# Nanobody variants against human SPO16

The target was human protein SPO16 homolog (SPO16): MAESGKEKIKWTTTIIISSSLKSYEVATALENRSHKVRYSDSVENGSIIFSLSGVAFLLMDTKECLLSTEEIFLAKIEKFINIHQNSFLVLSAALHGPEEWKLMFRIQQRFLGCNLRILPVHNTVNAINLMCTIAKTTSKPYIDSICYRMITAKAYIIEQSPVWKTLQKIKLNSDSVNPN

The starting nanobody, numbered sequentially along its chain: AVQLQASGGGFVQPGGSLRLSCAASGFSFSSYAMGWFRQAPGKEREFVSAISNSGRATYYADSVKGRFTISRDNSKNTVYLQMNSLRAEDTATYYCAKDTYPALWTRYEDDYDYWGQGTQVTVSS

Structure prediction before any mutation:
């Protein structure tokens, strides 16, 4: 089997990205990796959701967090983790010095016991490589588990949960999807 | 029955303007993103513009960015394409289309499940 080892099937997936990121380098790079990228107004700004892998990333600039009030960025993180069971916070900074480490510690302390992983990154390439690696290694052939991903996304309150409405239209099983 | 009726095409000189309209019925219009595509004779259909279901986000092909503006009026179930500074290469049949999935938007043609009949735009001196 001479040729079987030289052409690895390239992993591609479907990614839902906040409309707030549509012109950003991260969105362009994910499309350039042949992933199918869809956008939504109804996810938290900075969200990157690998729906088939069951993981979600919140991208935040550490500089902006340090200029914001603590109440604001902690509330944003809290809302995100209440929606997504497998949540990652991607904290971007060119240099992670004392102030950036203090911020990270504060976030870790606030969300102790929650399912939140914090990923410090230096640039967009670092962020993309980490997100894609995590999503690829956690991706499962559980296409049938799309109802689980709908539940993960449903904290976009019933009127604010368009991913749920989209998944309802797919009709994942014949007897049970009664959205009342 | 989903229906999309595009109108507003016509003949215009280079540098002129046209406003296309697409009246929608048969679905919850405010739940879905809408797109405009175009096809010139002998060419593949190409993406022009998309607008999110809320209207808060828009996207344009590079060839029309800065000249075309997509908008929607959810109270009238209508999506619009304002085309300014028209050029000969803008000559095509313009189609409006409905995204298959509520609350998501995309530039990918295969994610649109219902299409209007199209309206002809001809830019010629």
């Amino acid at each position: 089997m001479a040729e079987s080892g030289k052409e690895k099937i390239k992993w591609t997936t479907t990614i839902i990205i906040s409309s707030s990121l549509k012109s950003y380098e991260v969105a362009t790079a994910l499309e350039n990796r042949s992933h199918k990228v869809r956008y939504s107004d109804s996810v938290e700004n900075g969200s990157i959701i690998f729906s088939l892998s069951g993981v979600a990333f919140l991208l935040m600039d550490t500089k902006e967090c340090l200029l914001s009030t603590e109440e604001i960025f902690l509330a944003k993180i809290e809302k995100f983790i209440n929606i997504h069971q497998n949540s990652f916070l991607v904290l971007s900074a060119a240099l992670h010095g004392p102030e950036e480490w203090k911020l990270m510690f504060r976030i870790q302390q606030r969300f102790l016991g929650c399912n939140l992983r914090i990923l410090p990154v230096h640039n967009t390439v670092n962020a993309i490589n980490l997100m894609c690696t995590i999503a690829k290694t956690t991706s499962k052939p559980y296409i049938d588990s799309i109802c689980y991903r709908m539940i993960t996304a449903k904290a976009y309150i019933i009127e604010q949960s368009p991913v749920w409405k989209t998944l309802q239209k797919i009709k994942l099983n014949s007897d049970s999807v009664n959205p009342n | 029955a989903v229906q999309l009726q595009a109108s507003g095409g016509g003949f215009v000189q280079p540098g002129g303007s046209l406003r296309l309209s697409c009246a929608a019925s048969g679905f919850s219009f405010s739940s879905y993103a809408m797109g405009w595509f175009r096809q010139a004779p002998g060419k593949e259909r190409e993406f022009v513009s998309a607008i999110s279901n809320s209207g808060r986000a828009t996207y344009y092909a590079d060839s029309v960015k800065g000249r075309f503006t997509i908008s929607r009026d959810n109270s009238k179930n209508t999506v619009y394409l304002q085309m300014n500074s028209l050029r000969a290469e803008d000559t095509a049949t313009y189609y409006c289309a409905k995204d298959t999935y509520p609350a998501l938007w995309t530039r990918y043609e295969d994610d649109y499940d219902y299409w209007g009949q199209g309206t002809q735009v001809t830019v010629s001196s």

All structures and effects on binding described here were computed, and none has been tested by experiment.

## T106E

The change T106E, in the nanobody's CDR3, was predicted to impair binding. T106 had only grazed the target's V37, and with glutamate there the complex could not be modeled reliably. A longer, charged side chain may have been hard to accommodate beside a hydrophobic residue, although no trustworthy contacts were available to support that reading. The starting design remained the baseline.

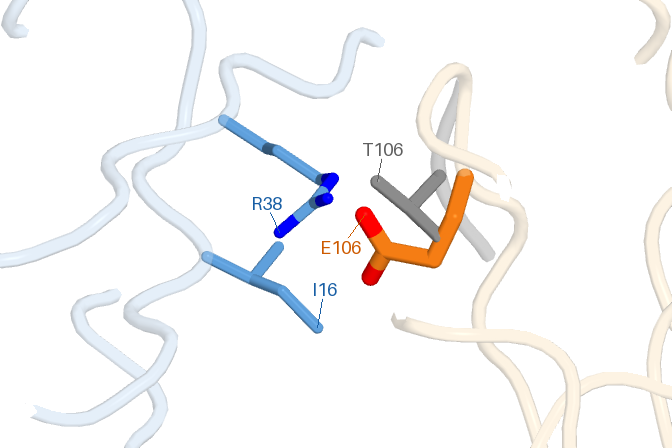
T106E, with the old side chain overlaid in gray, the new one in orange, and target residues I16 and R38 in blue. The close-ups each come from a single predicted structure, whose polar contacts are dashed; a bond that most other predictions lack is treated as absent in the text.

## A57L

A variant carrying A57L in CDR2 underperformed the baseline in silico. The small alanine had made glancing contact with the target's S19 and D41, whereas the leucine variant had no dependable binding geometry. A bulky hydrocarbon was plausibly a poor neighbor for these polar groups, and the change was dropped.

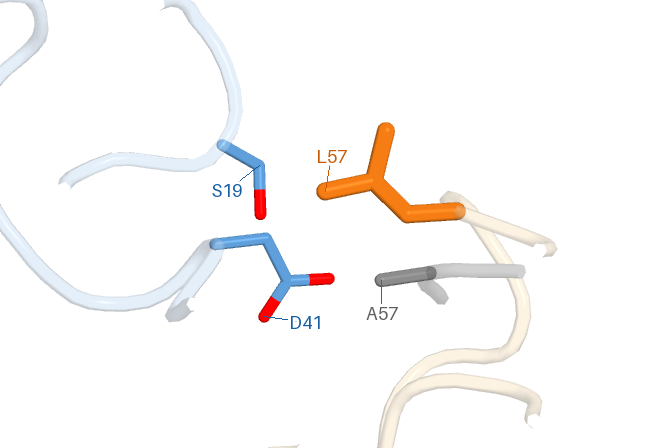
A57L beside target residues S19 and D41.

## A57S

Serine at the same position, A57S, was predicted to boost binding greatly. Its hydroxyl formed hydrogen bonds with the target's S19 and D41, which alanine's methyl group could not do. Serine adds very little bulk, so it probably satisfied these polar partners without crowding them. The nanobody's W105 stopped packing against S19, apparently an affordable loss. This variant became the baseline.

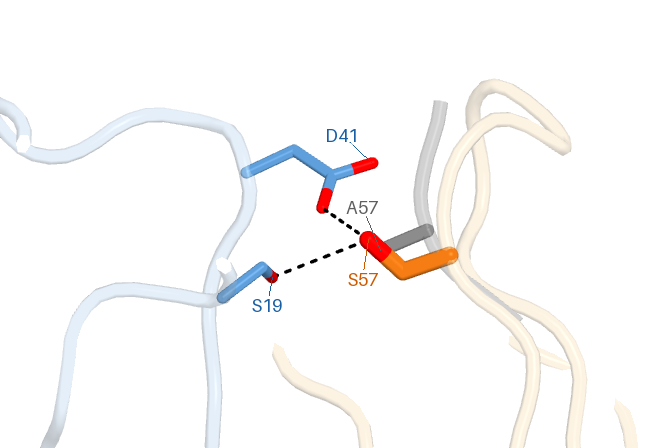
A57S with target residues S19 and D41.

## R107K

In CDR3, R107K left predicted binding about the same. Lysine preserved the positive charge and the salt bridge that arginine had made with the target's E31.

Elsewhere, the nanobody's S28 and S31 gained hydrogen bonds to the backbone of target N178, and S28 also rested against N180. Meanwhile, nanobody R56 lost its packing against D41, and D110 lost its salt bridge to the target's K36. These gains and losses may have offset each other. The baseline kept arginine.

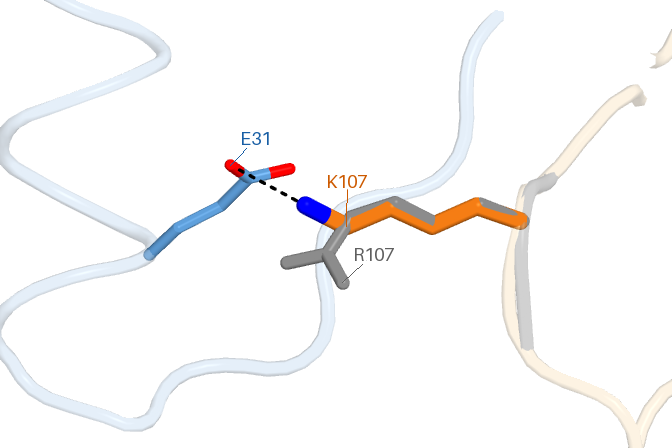
R107K in overlay, with target residue E31.

## Y108V

The CDR3 variant Y108V performed on a par with the baseline in silico. Tyrosine had lain against the target's K36 and V37 and hydrogen-bonded to the V37 backbone, while the shorter valine made no lasting contact. The nanobody also lost the backbone hydrogen bond from A103 to target S40 and the salt bridge from D110 to K36.

In exchange, its L104 and W105 gained packing against S40 and S19, respectively, and its R107 bonded to the backbone of target K22. The rest of the loop thus seemed able to compensate for the missing ring. The change was not carried forward.

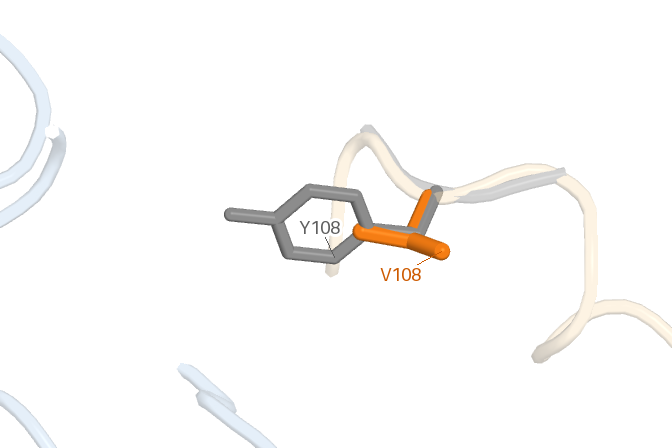
Y108V in overlay, with no target residue near enough to be drawn.

## A103V

A103V, also in CDR3, was predicted to improve binding slightly. Both alanine and valine hydrogen-bonded to the target's S40 through their backbone, so the contacts did not explain the gain. Valine's branched side chain may have steadied the loop or filled a little space. The new baseline carried A57S and A103V.

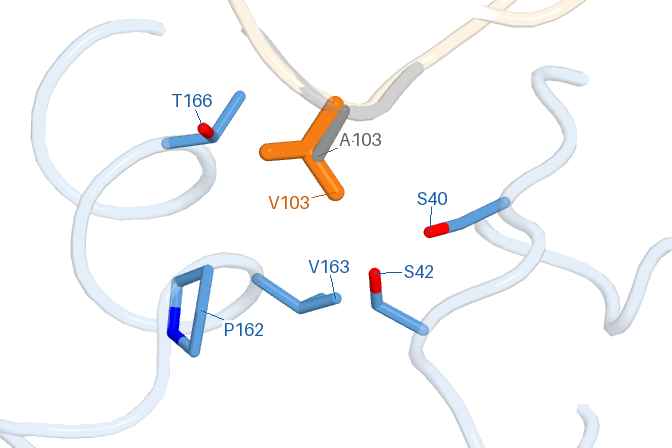
A103V among target residues S40, S42, P162, V163 and T166.

## W105E

Replacing the CDR3 tryptophan with glutamate, W105E, was predicted to diminish binding sharply. Tryptophan had hydrogen-bonded to the target's S19, packed against K22 and Y39, and paired backbone to backbone with Y39. Glutamate retained the S19 and Y39 interactions and replaced the K22 packing with a salt bridge.

However, the nanobody shifted on the target. Its S57 lost the hydrogen bond to D41 and gained one to K22, while its Y32 picked up contacts with target E159. A new charge pair was apparently no substitute for a broad aromatic surface and the earlier binding geometry. The baseline was unchanged.

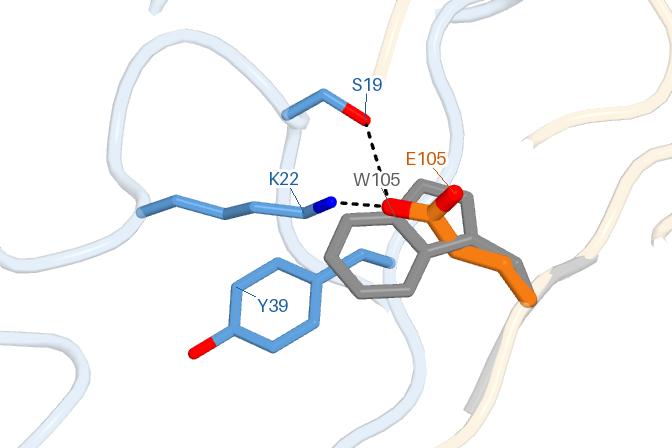
W105E in overlay, with target residues S19, K22 and Y39.

## S57K

With S57K in CDR2, the nanobody underperformed by a wide margin in silico. Serine's hydrogen bonds to the target's S19 and D41 gave way to a complex too uncertain to interpret. Lysine could in principle pair with an aspartate, but it was probably too long for a site that suited serine. S57 stayed.

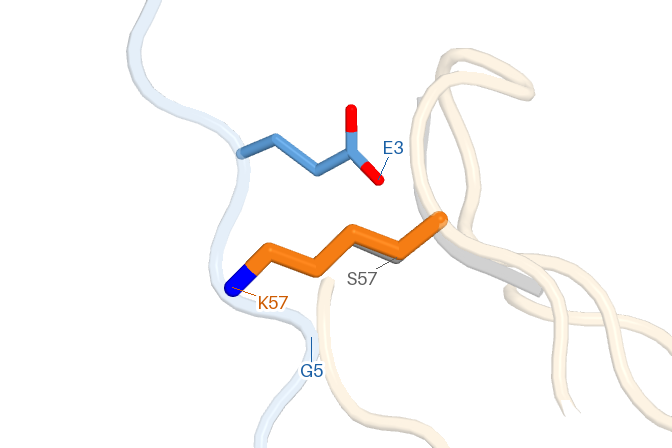
S57K in overlay, with target residues E3 and G5.

## S57V

The change S57V was predicted to impair binding severely. Valine has no hydroxyl to offer the target's S19 and D41, and the variant could not be placed on the target with confidence. Since valine is compact, excess length could not be the whole problem at this position. Together with the alanine, leucine and lysine variants, it suggested a need for both small size and hydrogen bonding. The baseline kept serine.

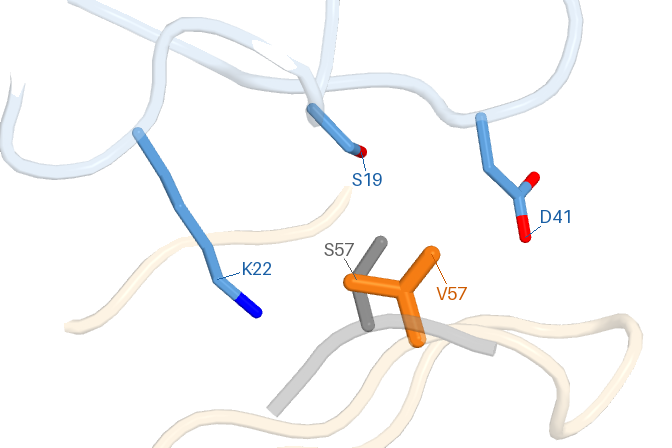
S57V near target residues S19, K22 and D41.

## W105H

The CDR3 variant W105H underperformed the baseline in silico. Histidine maintained the hydrogen bond to target S19 and the packing and backbone pairing with Y39. It added a hydrogen bond to the Y39 backbone and contact with S40, but no longer lay against K22.

The nanobody also moved. Its Y59 met K22, and its V2 and F27 met target P179, while R107 lost the salt bridge to E31 and Y108 lost its packing against K36. The small, polar ring may have covered too little of the site to hold the earlier arrangement. The change was set aside.

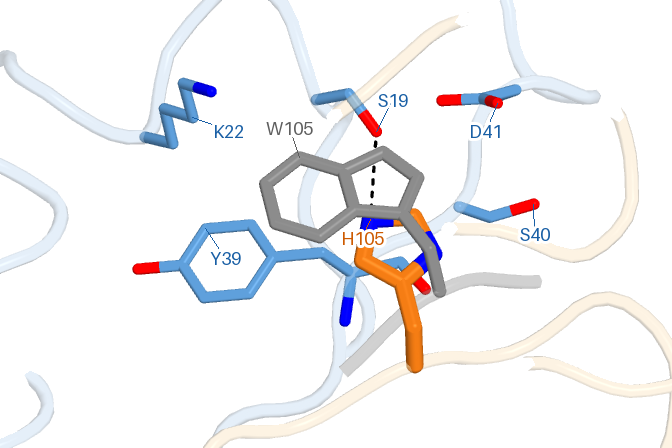
W105H with target residues S19, K22, Y39, S40 and D41.

## W105Y

Tyrosine at this position, W105Y, was predicted to improve binding. It preserved tryptophan's hydrogen bond to target S19, its packing against K22 and Y39, and its backbone pairing with Y39, and it also reached S40. Elsewhere, the nanobody's Y59 settled against Y39 and its V103 against target S42.

Unlike glutamate and histidine, tyrosine kept the K22 packing. Its ring and hydroxyl seemed to combine enough hydrophobic surface with a polar group, perhaps in a better-fitting shape than tryptophan's. W105Y joined A57S and A103V in the baseline.

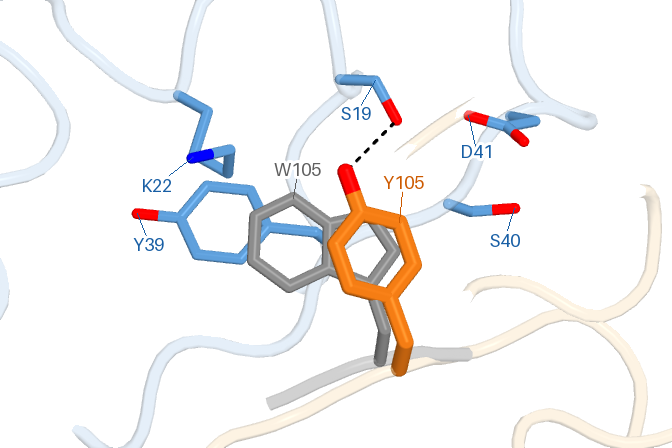
W105Y with target residues S19, K22, Y39, S40 and D41.

## Y59W

Y59W in CDR2 made little difference to predicted binding. Tyrosine had packed against the target's Y39, and the larger tryptophan extended this to K22 and E31. The nanobody's R56 gained a salt bridge to D41, and its T100 and P102 met target N173 and T166, respectively, although V103 lost contact with S42. It was unclear why the broader interface brought no advantage. Y59 was retained.

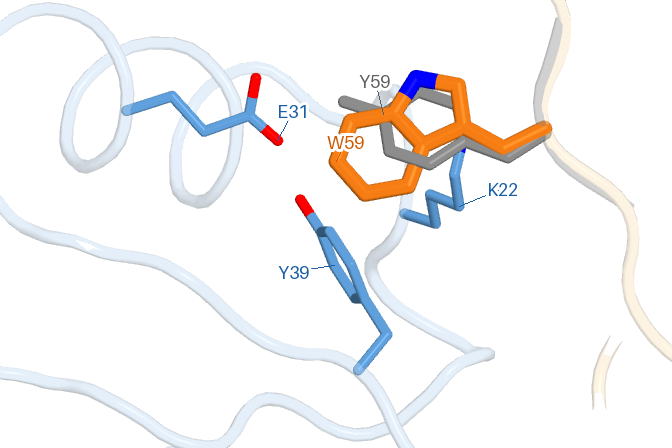
Y59W in overlay, with target residues K22, E31 and Y39.

## V103I

The CDR3 variant V103I roughly matched the baseline in silico. Like valine, isoleucine made a backbone hydrogen bond to target S40 and rested against S42. Its extra carbon found no new partner, and added packing between nanobody D111 and target K36 had no evident effect. Valine stayed.

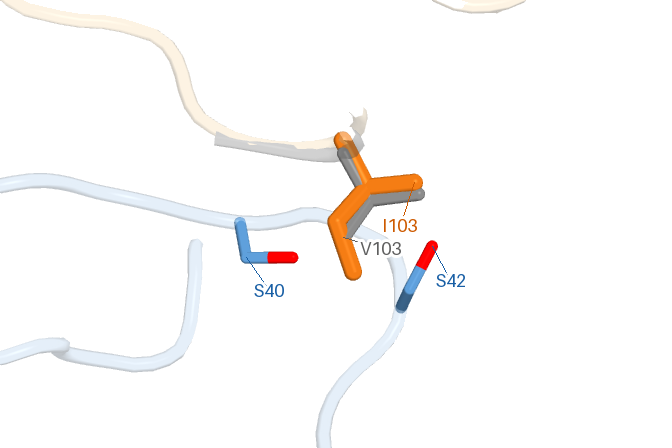
V103I beside target residues S40 and S42.

## T58E

Predicted binding was essentially unchanged by T58E in CDR2. In the baseline, threonine only brushed the target's K22. Glutamate formed a backbone hydrogen bond to that lysine but no salt bridge, so its charge appeared to go unused. Nanobody D111 gained packing against K36, while V103 lost its contact with S42. The change was not adopted.

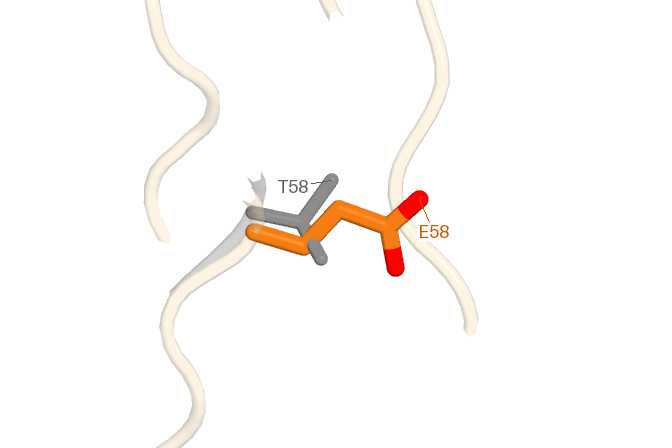
T58E, with no target residue close enough to be shown.

## The final design

The best design of the series combined A57S, A103V and W105Y. It far outperformed the starting nanobody in silico, and its interface was modeled with confidence.

Its sequence was: AVQLQASGGGFVQPGGSLRLSCAASGFSFSSYAMGWFRQAPGKEREFVSAISNSGRSTYYADSVKGRFTISRDNSKNTVYLQMNSLRAEDTATYYCAKDTYPVLYTRYEDDYDYWGQGTQVTVSS

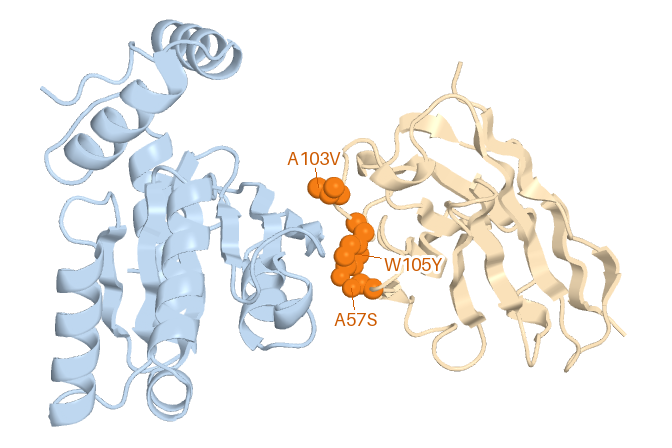
The final complex, with SPO16 in pale blue, the nanobody in pale orange, and the side chains from A57S, A103V and W105Y as orange spheres.

## What SPO16 wanted from a binder

In CDR2, the predictions favored small hydrogen-bonding side chains around the target's loop residue D41. The nanobody's S52, S54 and S57 all bonded to it, and S57 also reached S19 on a target helix. Serine was clearly preferred at position 57 over alanine, leucine, valine and lysine.

In CDR3, they favored close contact along the target strand from K36 to S40. Position 105 did best with a sizable aromatic side chain able to hydrogen-bond to S19 and pack against K22 and Y39, with tyrosine ahead of tryptophan. Valine or isoleucine suited position 103. Nanobody L104 lay against target I16 and R38, while the acidic D110 paired with K36, and D111 with both K36 and R38, though these nanobody positions were never varied.

The predictions argued against bulk at position 57, glutamate or histidine at 105, and glutamate at 106. The changes tried at 58, 59, 107 and 108 were tolerated without benefit. Overall, the models favored a close fit of size and chemistry at positions 57 and 105 over simply adding contacts.